Side-chain recognition between a minibinder and glutaredoxin-2

The target is a metazoan mitochondrial glutaredoxin-2: MAAVINFATDRVRALFRAISRLFEGDEVNEERMAAAKTFVDSILNKYKVAVFSKTYCPYCTKAKDALSSFKLNPDVYHVVELDERSDGQDIQDYLHSITGGRSVPRVFIGGKFFGGGDDTAAAKSSGLLEKQLSEVGAL

The starting binder has 66 residues: MSLREIRRRLRRAARRGDAREFFEALIEFARGYPNYDEDEFYDAIYVIGEAARRLRRELRRLLAAQ

A model of the two together, with the target as the first chain:
């Protein structure tokens, strides 16, 4: 129930936000993007592992499951559910600009973009994920 | 109508300051909902947003020429 509602709400919000630019000046758009940048940078500076996610996305669940197997301390690991935030679309746009992709999940390790859901799962299977987490001190 | 053609229509409408064509293209986009996958949907959303920004600027330029 909640995941279906979040999916539908997320898409409607994205469409209305896109259309609203017809009525908003560049200054308002710049302020929203600057706020999104500030938020993302704060998360990447604070946490050694960060996942930008949507609650309804199976690939996001896949990435979170892979990471949860390491029982990471919440001081070093954080998940941001974009579909639960009013500024989620702004954050997604900013993440697109710095990772080259609009999709979720966006997984960051040591403040650097690591990959999406498939990348993270493959990295767990190969042992690369554990190695990367150890290198940044998250383990 | 294909998302490629919808995107072309949106961009053309924005360049020309053509609000009618912009909203006609939006109606065509809406006819495909919810059948778009995630990448298709958000690629189109990006174009809709940028076309809306450009259309606003072009309409303001046309009005300022009065």
């Amino acid at each position: 129930m909640a995941a279906v509602i979040n999916f539908a709400t997320d898409r409607v919000r994205a469409l209305f936000r896109a259309i609203s630019r017809l009525f908003e000046g560049d200054e308002v758009n710049e302020e929203r993007m600057a706020a999104a940048k500030t938020f993302v940078d704060s998360i990447l500076n604070k946490y050694k592992v960060a996942v930008f996610s949507k609650t309804y996305c199976p690939y996001c669940t896949k990435a979170k499951d892979a990471l949860s197997s390491f029982k990471l301390n919440p001081d070093v690991y954080h998940v941001v559910e974009l579909d639960e935030r009013s500024d989620g679309q702004d954050i997604q746009d900013y993440l697109h600009s710095i990772t080259g992709g609009r999709s979720v999940p966006r997984v960051f390790i040591g403040g650097k973009f690591f990959g999406g859901g498939d990348d993270t799962a493959a990295a767990k299977s190969s042992g690369l994920l554990e190695k990367q987490l150890s290198e940044v001190g998250a383990l | 109508m294909s998302l490629r053609e919808i995107r072309r229509r949106l961009r053309r409408a924005a360049r020309r300051g053509d609000a009618r064509e912009f909203f006609e293209a939006l109606i065509e986009f809406a006819r495909g909902y919810p059948n778009y996958d995630e990448d298709e949907f958000y690629d189109a959303i990006y174009v809709i947003g940028e076309a809306a920004r450009r259309l606003r600027r072009e309409l303001r330029r046309l009005l300022a020429a009065q």

The site centers on a target helix that presents Arg11, a nonpolar stretch of Ala14, Leu15, Ala18 and Ile19, and then Arg21 and Leu22. Nearby target loops contribute Glu24, Lys54, Tyr56 and Arg102. The binder covers this surface with its second and third helices.

All structures and binding effects described here are computed, and none of these binders has been made or measured. Each candidate carries one mutation on the best design so far and is compared with that design.

Candidate 1. The binder with leucine in place of Arg56 is predicted to underperform the starting design by a wide margin. From the third helix, the arginine lies against target Leu22, Phe23 and Glu24 and hydrogen-bonds to the Glu24 backbone. Leucine has neither that reach nor a side-chain donor, which may explain the loss, although the mutant cannot be placed reliably on the target. Arg56 stays.

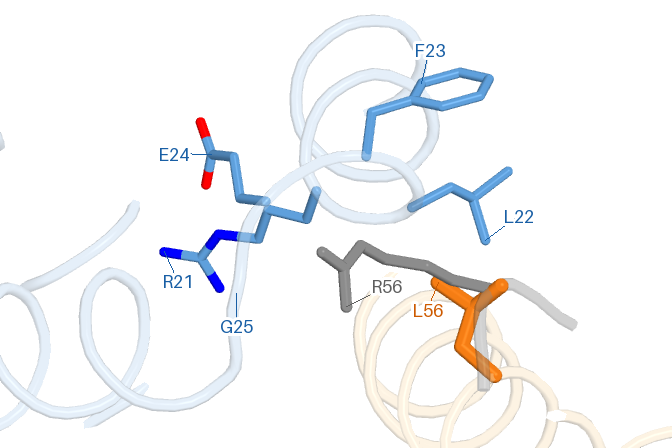
Leucine (orange) in place of binder Arg56 (gray), with target residues Arg21 through Gly25 (blue). The close-ups each come from a single predicted structure, whose polar contacts are dashed; the description keeps to bonds found in a majority of the models.

Candidate 2. As for leucine in place of Tyr33, the binder ends up with better predicted binding. The tyrosine, in the second helix, rests against target Arg11, whereas leucine only grazes it. Elsewhere, binder Phe41 gains contact with target Ala14, so the smaller side chain may help by letting its neighbors settle. Leu33 is carried forward.

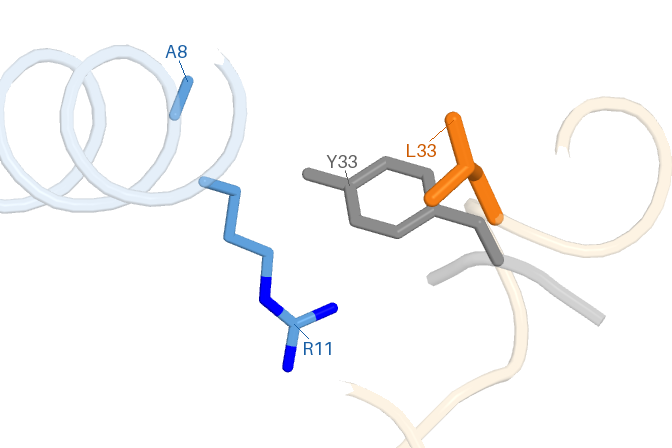
Leucine in place of binder Tyr33, with target Ala8 and Arg11.

Candidate 3. The mutation is isoleucine in place of Glu38; predicted binding is greatly diminished. The glutamate, early in the third helix, forms a salt bridge with target Arg11. Isoleucine cannot pair with a charge, and its branching next to the backbone is awkward in a helix. With no dependable model of the mutant complex, the cause remains open, and the mutation is dropped.

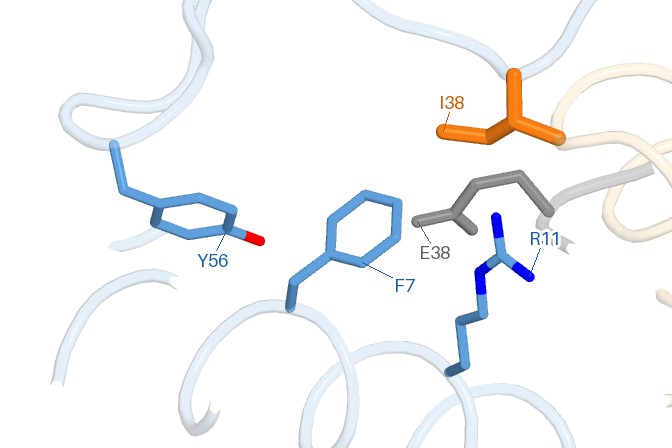
Isoleucine in place of binder Glu38, with target Phe7, Arg11 and Tyr56.

Candidate 4. With tryptophan in place of Tyr42, the binder's hold on the target is expected to stay about the same. This third-helix tyrosine hydrogen-bonds to target Asp10, Lys54 and Gln89 and leans on Arg102. Tryptophan gives up those bonds but spreads over Ala14, Gln89, Gln92 and Arg102, apparently an even exchange of polar contact for surface. Tyr42 is kept.

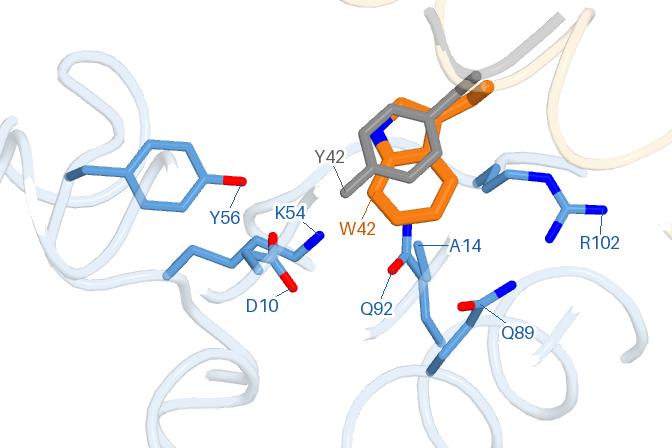
Tryptophan in place of binder Tyr42, with target Asp10, Ala14, Lys54, Gln89, Gln92 and Arg102.

Candidate 5. In predicted binding, the variant with phenylalanine in place of Pro34 is improved. The proline, late in the second helix, makes no lasting contact with the target. The new ring reaches target Phe7, Ala8, Arg11 and Val12, while binder Leu33 now fits against Arg11 and Leu15 and forms a backbone hydrogen bond with Arg11. Covering this largely nonpolar patch probably drives the gain, and removing proline may also ease the backbone. Phe34 is carried forward.

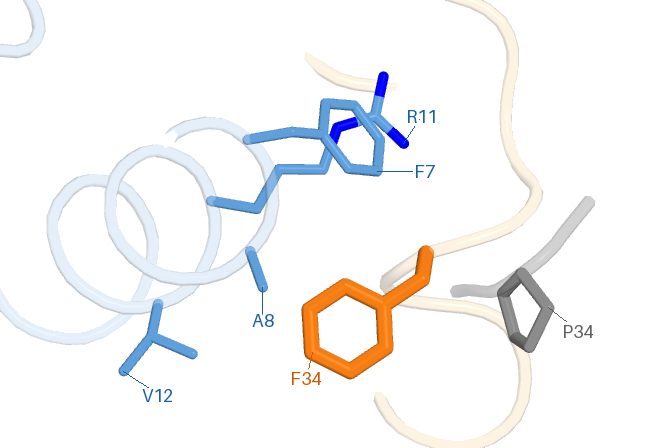
Phenylalanine in place of binder Pro34, with the earlier binder overlaid on the new pose beside target Phe7, Ala8, Arg11 and Val12.

Candidate 6. The binder with tyrosine in place of Phe34 is predicted to match the best design so far. Both rings cover target Phe7, Ala8, Arg11 and Val12, which suggests that the ring does the work and the hydroxyl is merely tolerated. Phe34 remains.

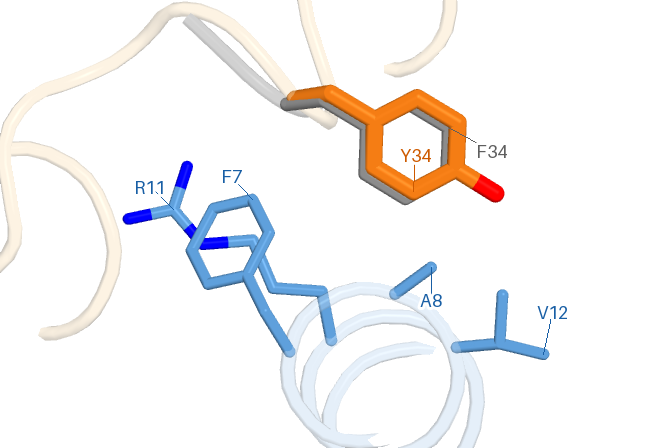
Tyrosine in place of binder Phe34, with target Phe7, Ala8, Arg11 and Val12.

Candidate 7. As for lysine in place of Arg56, the binder ends up binding worse in the prediction. Lysine keeps the positive charge, touches target Leu22 and hydrogen-bonds to the Glu24 backbone, but it loses the packing against Phe23 and Glu24. Charge alone seems unable to replace arginine's broad, flat guanidinium group, and Arg56 is retained.

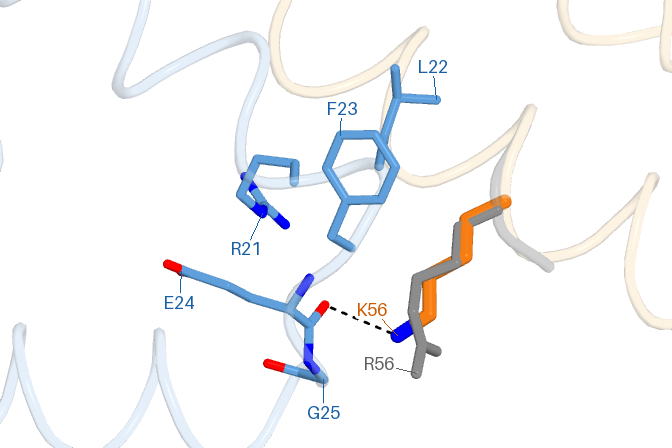
Lysine in place of binder Arg56, with target residues Arg21 through Gly25.

Candidate 8. The mutation is threonine in place of Asn35; computed binding is preserved. At this end of the second helix, either small polar residue only brushes target Arg11, so there is presumably little to gain or lose. The mutation is not adopted.

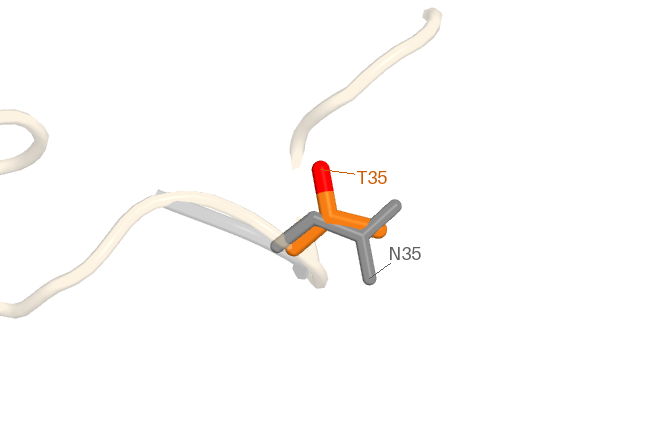
Threonine in place of binder Asn35, with no target residue near enough to be drawn.

Candidate 9. With leucine in place of Gly49, the binder's hold is expected to loosen sharply. The glycine, midway along the third helix, scarcely meets target Ala18 and Arg21, and leucine presses against both. However, binder Glu50 loses its salbridge partner Arg21, binder Ile45 leaves target Leu15, and binder Arg53 no longer lies against target Asp26. Despite some new contacts farther away, the added bulk appears to wedge apart helices that need to approach closely. Gly49 stays.

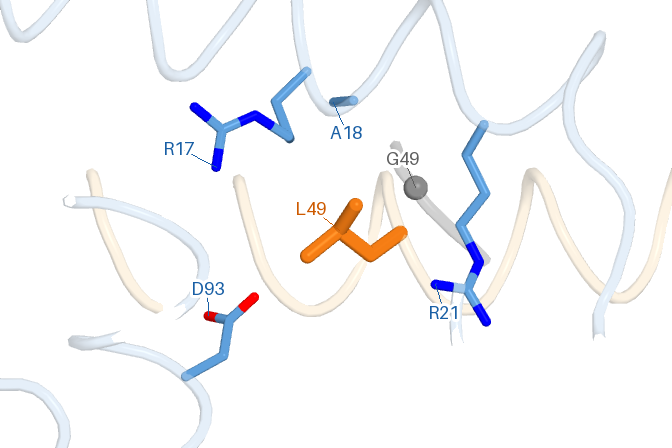
Leucine in place of binder Gly49, with target Arg17, Ala18, Arg21 and Asp93.

Candidate 10. In predicted binding, the variant with leucine in place of Arg56, now alongside Leu33 and Phe34, is severely impaired. This time the complex can be modelled: leucine keeps target Leu22 but misses Phe23 and Glu24. Binder Glu50, Ala52 and Arg53 also lose interactions with target Arg21, suggesting that Arg56 steadies this whole end of the interface. The mutation is again rejected.

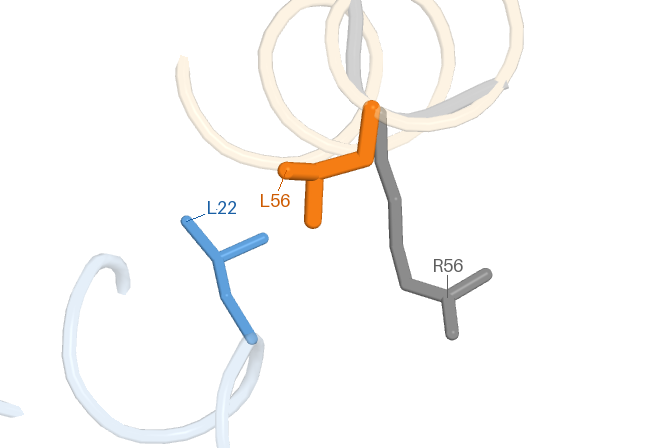
Leucine in place of binder Arg56, with the earlier binder overlaid on the new pose beside target Leu22.

Candidate 11. The binder with isoleucine in place of Phe41 is predicted to fall far short of the best design so far. The third-helix ring spans target Arg11 and Ala14, a space that a shorter, branched side chain plausibly fails to fill. The mutant yields no trustworthy arrangement in which to check this. Phe41 is kept.

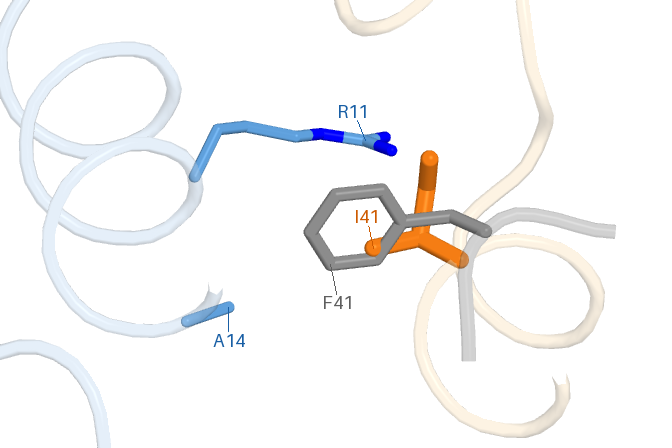
Isoleucine in place of binder Phe41, with target Arg11 and Ala14.

Candidate 12. As for leucine in place of Ala52, the binder ends up with much worse predicted binding. The alanine, in the third helix, tucks against target Arg21 and Leu22, while leucine reaches Ile19 and Leu22. Although contacts form elsewhere, binder Phe23, Leu26 and Ile48 lose target Leu22, Ile19 and Ala18, respectively. The larger residue seems to displace neighbors that already cover this surface, and Ala52 remains.

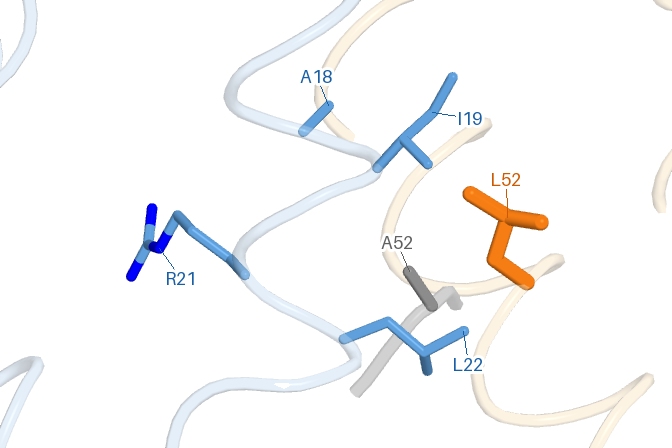
Leucine in place of binder Ala52, with target Ala18, Ile19, Arg21 and Leu22.

Candidate 13. The mutation is valine in place of Phe41; predicted binding is diminished. Valine still meets target Arg11 but no longer reaches Ala14. The surrounding packing shifts too, as binder Leu33 and Ile45 leave target Leu15 and binder Ile48 takes it up. Together with the isoleucine result, this points to a need for the ring's size and shape. Phe41 stays.

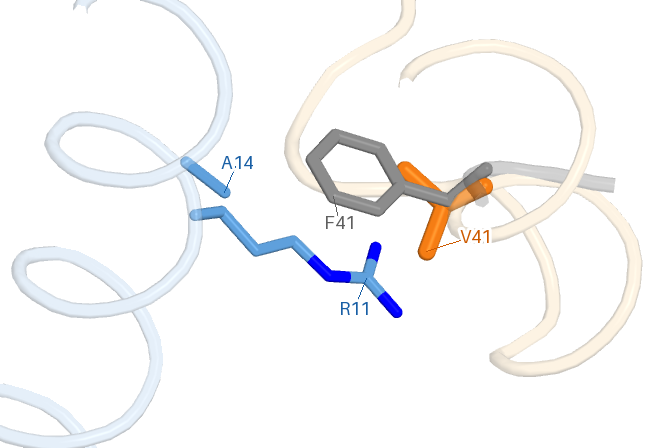
Valine in place of binder Phe41, with target Arg11 and Ala14.

Candidate 14. With glutamine in place of Glu38, the binder's grip is expected to hold. In the current model, the glutamate only skims target Arg11 and Gln92, whereas glutamine rests on target Ser103 and hydrogen-bonds to the Val104 backbone. The negative charge thus appears dispensable in this design, but the new contacts bring no clear advantage, and Glu38 is retained.

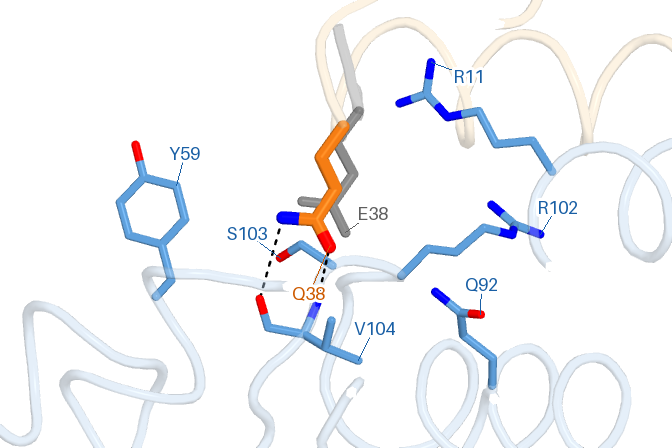
Glutamine in place of binder Glu38, with target Arg11, Gln92, Ser103 and Val104.

Candidate 15. In predicted binding, the variant with phenylalanine in place of Glu38 is essentially unchanged. The ring finds target Phe7, Tyr56, Pro58 and Tyr59, a gain perhaps offset by losses such as the hydrogen bond from binder Tyr42 to target Gln89. Nonpolar character alone therefore cannot account for the earlier isoleucine result at this position, which may reflect branching or the absence of Phe34 in that design. Glu38 stays.

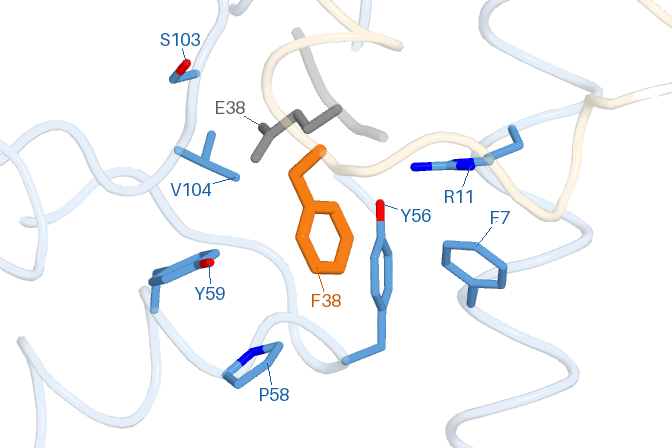
Phenylalanine in place of binder Glu38, with target Phe7, Arg11, Tyr56, Pro58 and Tyr59.

Candidate 16. The binder with glutamate in place of Tyr42 is predicted to outbind the best design so far. Where tyrosine hydrogen-bonds to target Lys54 and Gln89, glutamate forms salt bridges with Lys54 and Arg102, hydrogen-bonds to Gln92 and touches Ser103. Binder Asp39 gains a hydrogen bond to Ser103 and binder Tyr46 meets target His96, though binder Arg53 loses its salt bridge with target Asp26. A carboxylate likely complements these positively charged loops better than either aromatic residue. Glu42 is adopted.

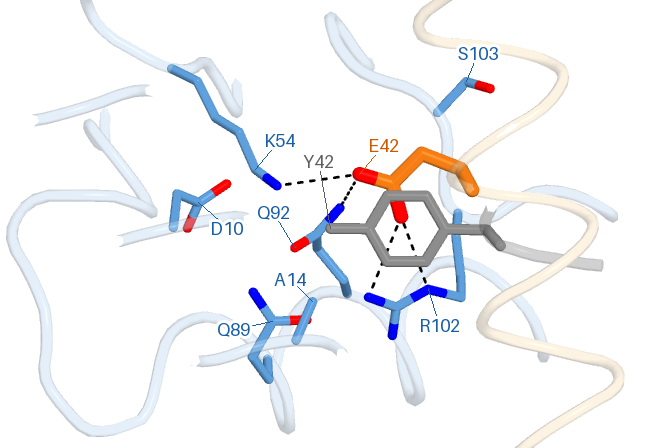
Glutamate in place of binder Tyr42, with target Lys54, Gln89, Gln92, Arg102 and Ser103.

The best design overall combines Leu33, Phe34 and Glu42 and is predicted to bind far better than the start, with a confidently modelled interface: MSLREIRRRLRRAARRGDAREFFEALIEFARGLFNYDEDEFEDAIYVIGEAARRLRRELRRLLAAQ

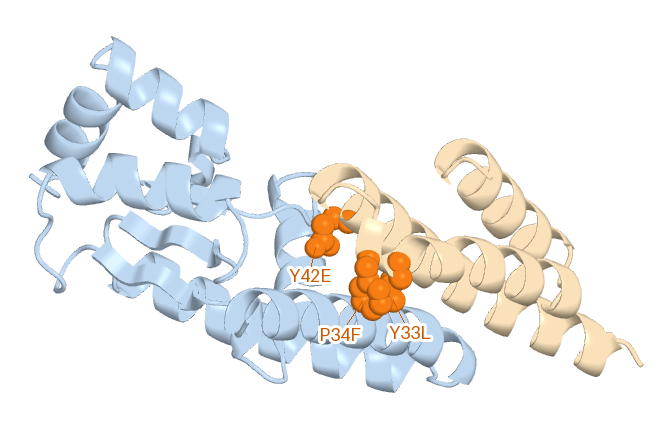
The final complex, with the target in pale blue, the binder in pale orange and the side chains that differ from the start as orange spheres.

Against this target, the predictions favor a closely fitted nonpolar face, with binder Phe23, Leu26, Phe29, Ile45, Ile48 and Leu55 covering the target helix from Ala14 to Leu22. Around target Arg11, they favor leucine over tyrosine at binder position 33, an aromatic ring at 34 and phenylalanine at 41. The preferred polar anchors are glutamate at 42, facing target Lys54 and Arg102, and arginine at 56, reaching target Leu22 through Glu24. Binder position 35 tolerates threonine, and 38 accepts glutamate, glutamine or phenylalanine. The predictions argue against isoleucine at 38, isoleucine or valine at 41, leucine or lysine at 56, and leucine-sized bulk at 49 or 52, where glycine and alanine appear to leave room for the neighboring contacts.